# Tuning a nanobody against a cupin domain

The nanobody in this study covers a patch of β-strands and adjoining loops on a cupin domain-containing protein from a Dadabacteria bacterium. The surface mixes charged side chains with aromatic rings and small hydrophobic groups.

Target sequence: MHVKKIDDIESEVLESANGVSRQMLIGPDEGPNFSMRKLVIEPGGGIPAHTSGAEHEQYVLGGTARVGIGDQVYEVAKGDIVFIPAGELHWYEAYGEEPFELLSVLPNRDNEMVFAK

Starting nanobody: EVQLVESGGGLVEAGGSLRLSCVASGLTVEDYAMAWFRQVPGQEREFVSHIGSIGNIAYYADSVKGRFTISRDNAKNAMYLQMNELKPDDTAVYYCAAQKFRAAPVNNREAYAFWGQGTQVTVSS

Co-folded model of the target and the binder:
Amino acid sequence: MHVKKIDDIESEVLESANGVSRQMLIGPDEGPNFSMRKLVIEPGGGIPAHTSGAEHEQYVLGGTARVGIGDQVYEVAKGDIVFIPAGELHWYEAYGEEPFELLSVLPNRDNEMVFAK
Amino acid sequence: EVQLVESGGGLVEAGGSLRLSCVASGLTVEDYAMAWFRQVPGQEREFVSHIGSIGNIAYYADSVKGRFTISRDNAKNAMYLQMNELKPDDTAVYYCAAQKFRAAPVNNREAYAFWGQGTQVTVSS
């Protein structure tokens, strides 16, 4: 299917994170080189520090969060663009009263999350 | 002209508390991300705490998390740092800082455009 509505895509809980769900918008079976996913982090939730072999290109759809990238910390909100270099340690902490919503595009290869201990 | 003026430093025994104040003129604290940094002689300024311009949400260095509380009072155009359970390692000059741009790293001293002159905190054992 070439055109989809986001409301028709099932959401799945990410067990490795706190209050995080994901929708696979364009998966590897549809787009062989890249996947597009939407992440939703509930207020007070987050994704623990981790690395990935794949770079991430991300757009903030809503809400607010702190994002750690290497040793730098950023506040991000709707309309902000986030780039995570391959291999870079990063984490997310959602805050405020609304869920943090993030569009993330990344290569299909080498994109497994490796959590810091 | 923008001025940030710190006060509330002093000498305190380990385990004690102090409250630092930062009063601003020439900027509206509500519109700025505000932070505290500290400096020991011979070292670079170290990030302590940040309070964001969006949502009034605090962020802390690991070394002070759970002991320090940053807050702001927009009516007084002021920011505060409540420091509890003070340790000798907290001895430093504490600086108030401000930055308007959200996309700048909150924990990097180079991201901040405006600085106070500092207030000394000394924690005795």

Every structure and effect on binding described here is computed, not measured. Each mutant is built from the best design so far and compared with it. Mutations are always in the nanobody, and numbering is sequential along each chain rather than following an antibody scheme.

## Arg102 to Met

In CDR3, Arg102 rests against target Glu75 and forms a salt bridge with target Asp80. What happens with uncharged methionine?

Result: A large predicted loss. The mutant cannot be placed on the target with confidence, which suggests that the charge pair helps anchor the loop.

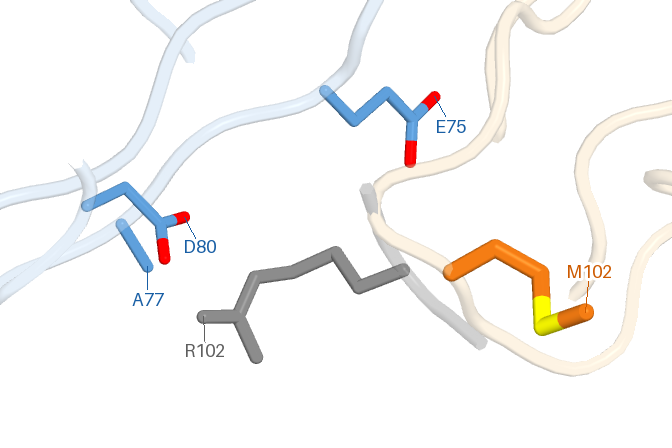
Arg102 to Met, with the old side chain gray, the new one orange, and target Glu75, Ala77 and Asp80 blue. In every panel, a dashed line is a polar contact in that particular model; the discussion ignores those that don't recur across predictions.

## Ala104 to Gly and Asn108 to Val

Also in CDR3, Ala104 grazes target Tyr74, and Asn108 hydrogen-bonds to target Gln72. How do glycine and valine compare?

Result: The modelled interface improves, and both mutations are kept. Val108 lies against Gln72. Nanobody Ile54 now reaches target Tyr95, and nanobody Phe101 meets target Glu75 and Ala77, though Arg102 leaves Glu75. Glycine may let the loop resettle, but either mutation could be responsible.

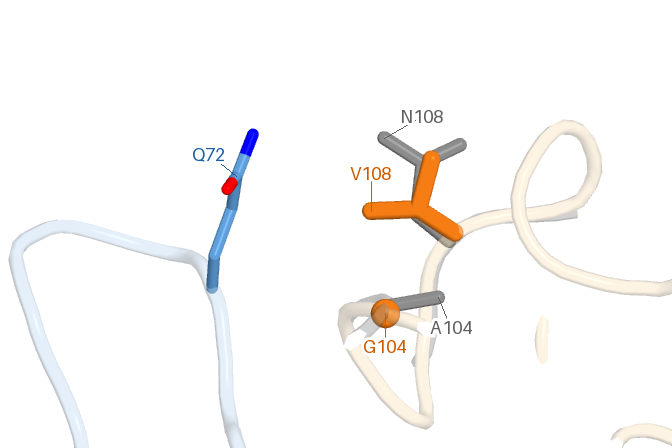
Asn108 to Val and Ala104 to Gly, with target Gln72.

## Ile57 to Asp and Tyr59 to His

In CDR2, Ile57 touches target Tyr95, while Tyr59 sits against target Arg66, Val73 and Trp91. What does a more polar pair do?

Result: This is a far poorer predicted binder and is dropped. Those contacts persist, and hydrogen bonds to target Gly96 and Arg66 appear, so contacts alone do not explain the loss.

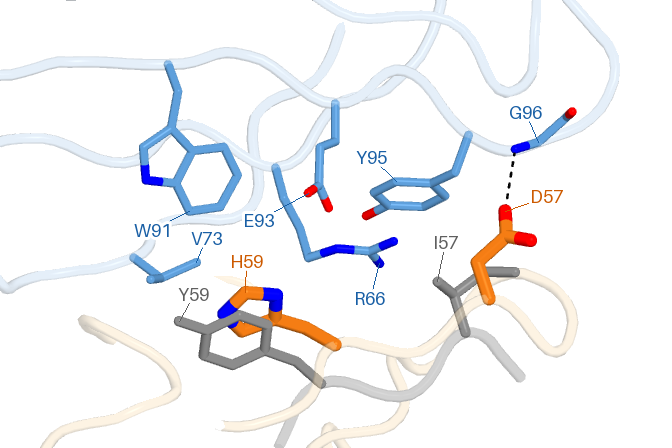
Tyr59 to His and Ile57 to Asp, with target Arg66, Val73, Trp91, Tyr95 and Gly96.

## Gly52 to Ser

Gly52, in CDR2, only brushes target Glu75. Does a small polar side chain change things?

Result: A predicted gain, carried forward. Ser52 hydrogen-bonds to Glu75, and the backbone of nanobody Ala58 bonds to target Arg66. The short hydroxyl probably suits the distance to Glu75's carboxylate.

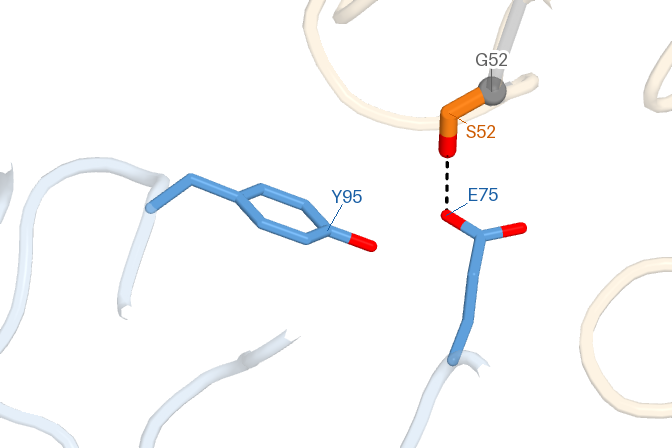
Gly52 to Ser, with target Glu75 and Tyr95.

## Ile57 to Ser and Val106 to Ile

Ile57 leans on target Tyr95. Val106, in CDR3, touches target Val73 and Glu75 and shares a backbone hydrogen bond with Val73. What follows when the first shrinks and the second grows?

Result: The pair is predicted to improve binding and joins the best design so far. Ser57 stays against Tyr95 and adds a hydrogen bond to target Arg66, while Ile106 keeps valine's contacts. The new bond or the extra bulk could explain the gain.

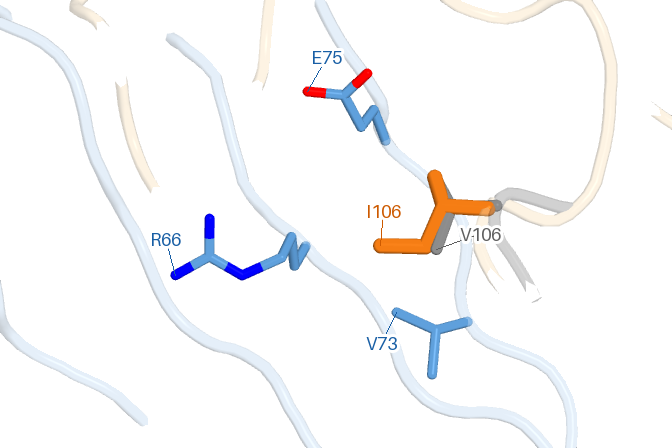
Val106 to Ile, with target Arg66, Val73 and Glu75.

## His50 to Lys and Ser57 to Phe

His50, in CDR2, contacts target Glu75, and Ser57 engages target Arg66 and Tyr95. How do lysine and phenylalanine fare?

Result: They are expected to hurt badly and are discarded. No reliable complex emerges. Phenylalanine cannot make serine's hydrogen bond, and either newcomer might crowd the interface.

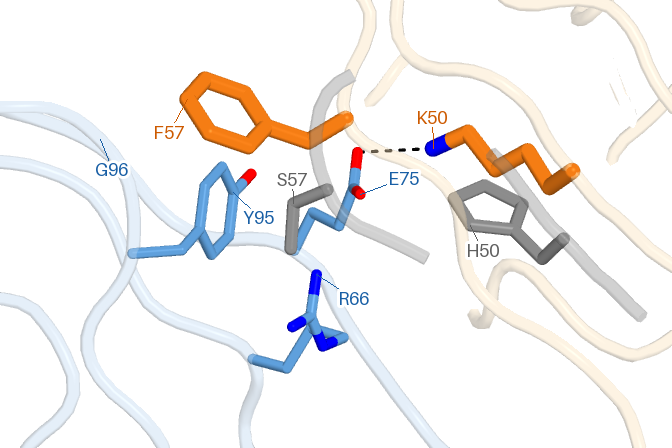
Ser57 to Phe and His50 to Lys, with target Arg66, Glu75 and Tyr95.

## Pro105 to Ala

Pro105, in CDR3, nestles against target Gln72 and Tyr74. What does removing its ring do?

Result: The modelled interface deteriorates sharply, so proline stays. The mutant's placement is uncertain. Proline likely supplies both a snug surface and a rigid loop shape.

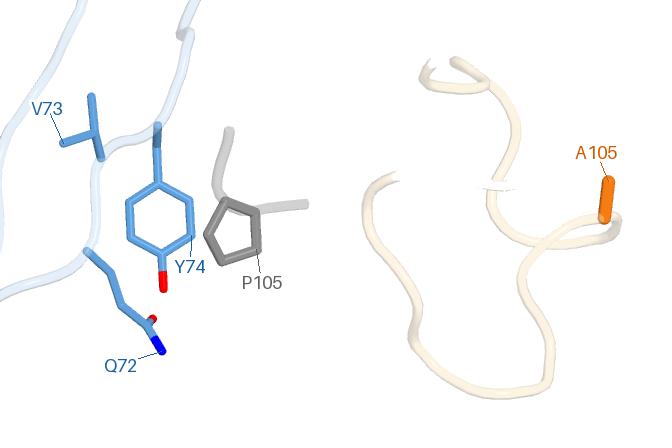
Pro105 to Ala, overlaid on the earlier design's pose, with target Gln72, Val73 and Tyr74.

## Ala58 to Gly and Pro105 to Ala

Ala58, in CDR2, makes marginal contact with target Arg66, and Pro105 meets target Gln72 and Tyr74. What if both are trimmed?

Result: Another large predicted loss, with no dependable binding geometry, and neither is kept. Losing proline could account for it alone, leaving glycine's effect unclear.

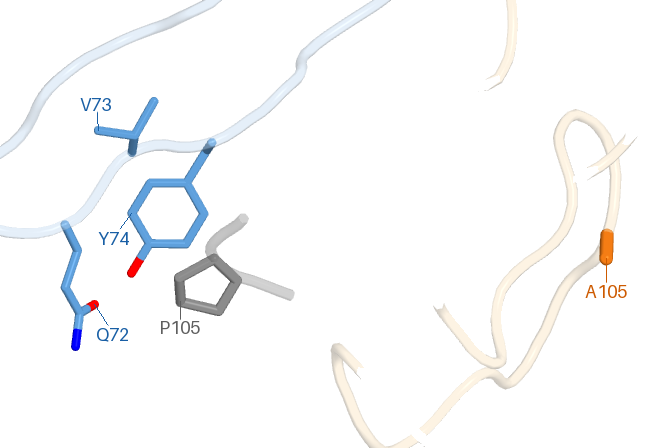
Pro105 to Ala in the double mutant, overlaid on the earlier design's pose, with target Gln72, Val73 and Tyr74.

## Gly104 to Glu

Gly104 skims target Tyr74. How does a long acidic side chain behave here?

Result: It is predicted to impair binding, so glycine remains. Glu104 hardly reaches the target, while Phe101 loses target Glu75 and Ala77, and Arg102 loses Ala77. The cost seems indirect, through a shifted loop.

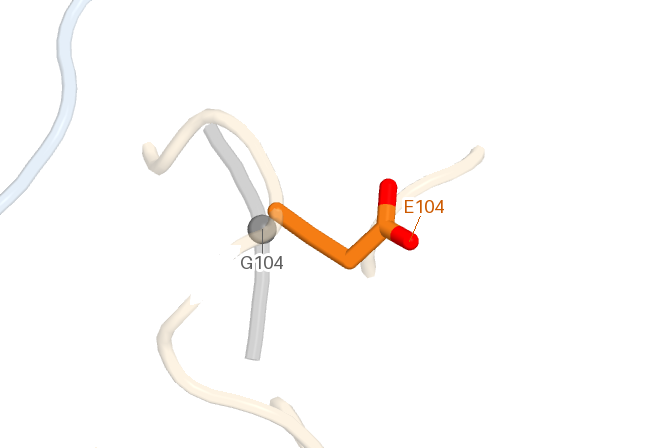
Gly104 to Glu, with no target residue near enough to draw.

## Tyr59 to Phe and Gly104 to Thr

Tyr59 lies against target Arg66, Val73 and Trp91, with Gly104 at the fringe of target Tyr74. What comes of deleting one hydroxyl and adding a branched side chain?

Result: A much poorer predicted binder, set aside. Phe59 keeps tyrosine's partners, but Phe101 and Arg102 lose the same contacts as with Glu104. That points toward position 104, although the missing hydroxyl may matter too.

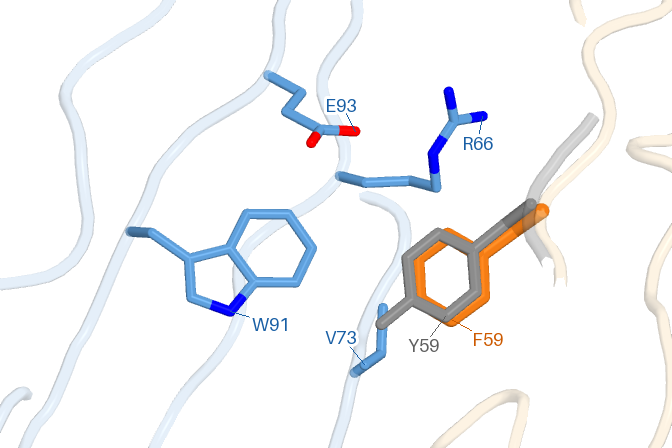
Tyr59 to Phe, with target Arg66, Val73, Trp91 and Glu93.

## Ser52 to Ile

Ser52 hydrogen-bonds to target Glu75 and touches target Tyr95. How does a hydrophobic residue compare?

Result: It is expected to hurt, and serine is retained. Ile52 still meets Tyr95 but has no hydroxyl to offer Glu75, the likely reason.

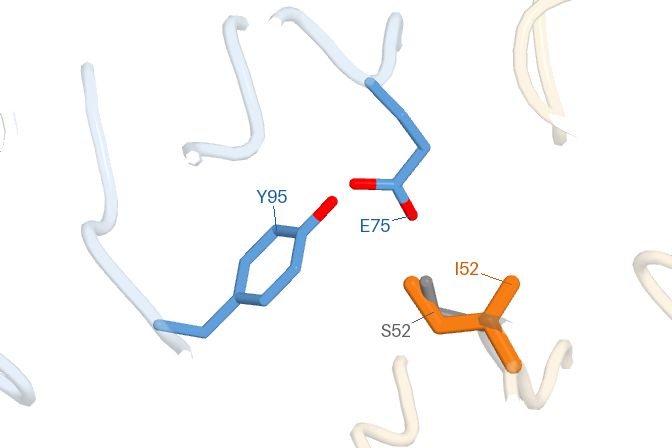
Ser52 to Ile, with target Glu75 and Tyr95.

## Ser52 to Lys and Pro105 to Glu

Ser52 contacts target Glu75 and Tyr95, and Pro105 contacts target Gln72 and Tyr74. What happens when both become charged?

Result: The predicted loss is large, and the pair is rejected. No convincing complex forms in the model. Proline's removal may suffice, so lysine cannot be judged separately.

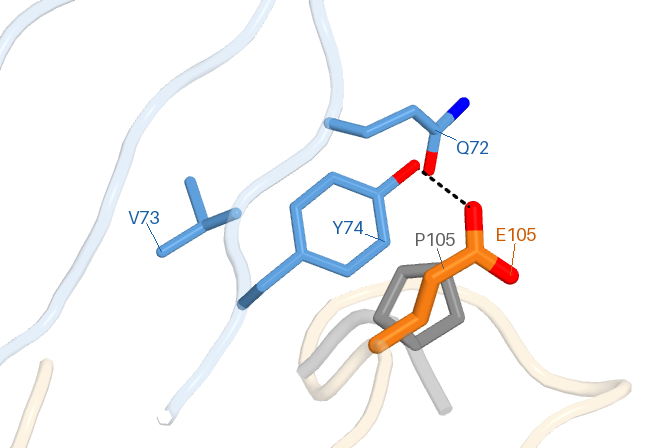
Pro105 to Glu, with target Gln72, Val73 and Tyr74.

## Ser52 to Ala and Ile106 to Phe

Ser52 bonds to target Glu75, while Ile106 lies across target Val73 and Glu75. What do alanine and an aromatic ring bring?

Result: The modelled interface deteriorates, and neither is adopted. Phe106 adds contacts with target Arg66 and Tyr74, and nanobody His50 bonds to Glu75. However, serine's hydrogen bond disappears and Ile54 leaves target Tyr95, which may outweigh those additions.

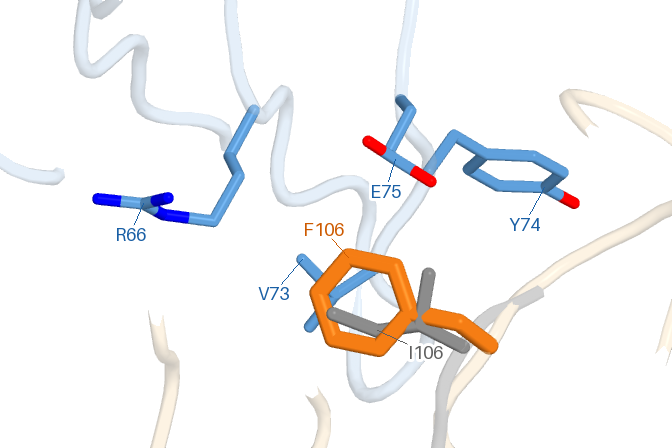
Ile106 to Phe, with target Arg66, Val73, Tyr74 and Glu75.

## Ser52 to Arg and Arg102 to Tyr

Ser52 bonds to target Glu75. Arg102 runs along target Glu75, Val76 and Ala77 to pair with Asp80. What if the arginine moves from CDR3 to CDR2?

Result: This is predicted to impair binding severely and is not kept. Arg52 forms a salt bridge with Glu75 and a hydrogen bond with target Tyr95, but Tyr102 finds no lasting partner, and nanobody His50, Ile54 and Phe101 lose contacts. The new bridge apparently cannot compensate.

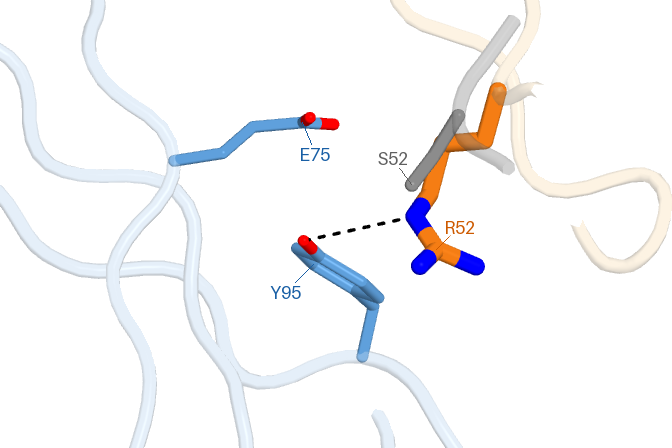
Ser52 to Arg, with target Glu75 and Tyr95.

## Tyr59 to Leu and Pro105 to Leu

Tyr59 touches target Arg66, Val73 and Trp91, and Pro105 touches target Gln72 and Tyr74. How does leucine do in place of each ring?

Result: A far poorer predicted binder, also dropped. Leu105 keeps proline's partners, and nanobody Gly104 and Ile106 gain contacts. But Leu59 misses Trp91, Phe101 leaves target Glu75 and Ala77, and Arg102 leaves Ala77. A rearranged CDR3 and the lost aromatic contact may both contribute.

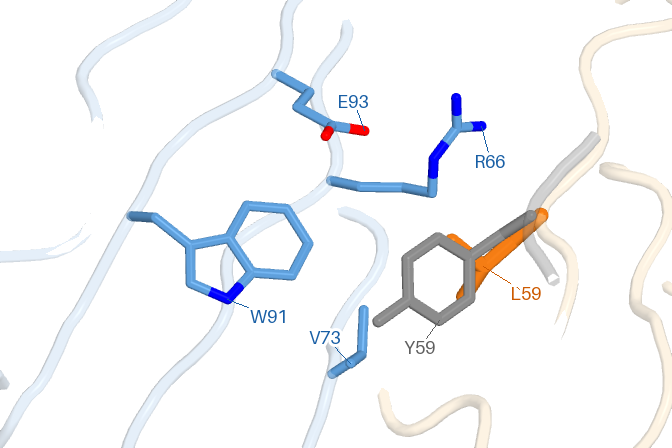
Tyr59 to Leu, with target Arg66, Val73, Trp91 and Glu93.

## What this target wants

The overall best design carries Gly52 to Ser, Ile57 to Ser, Ala104 to Gly, Val106 to Ile and Asn108 to Val. It is a far better predicted binder than the start, with a confidently modelled interface.

Final nanobody: EVQLVESGGGLVEAGGSLRLSCVASGLTVEDYAMAWFRQVPGQEREFVSHISSIGNSAYYADSVKGRFTISRDNAKNAMYLQMNELKPDDTAVYYCAAQKFRAGPINVREAYAFWGQGTQVTVSS

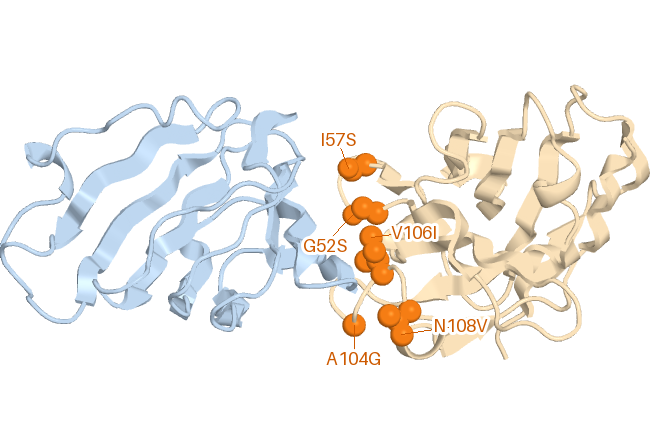
The final complex, with the target pale blue, the nanobody pale orange and mutated side chains as orange spheres.

In CDR3, the predictions favor arginine at 102 to pair with target Asp80, glycine at 104, and proline at 105 against target Gln72 and Tyr74. Nanobody Ile106 and Asn107 hydrogen-bond to the backbone of target Val73, with hydrophobic Phe101 and Val108 on either side.

In CDR2, they favor a small hydroxyl at 52 for target Glu75. Serine at 57 for target Arg66 and tyrosine at 59 against target Trp91 also appear suitable, though that evidence comes only from paired mutations.

The predictions argue against replacing Arg102 or Pro105, enlarging Gly104, or giving up Ser52's hydrogen bond, even for extra contacts elsewhere.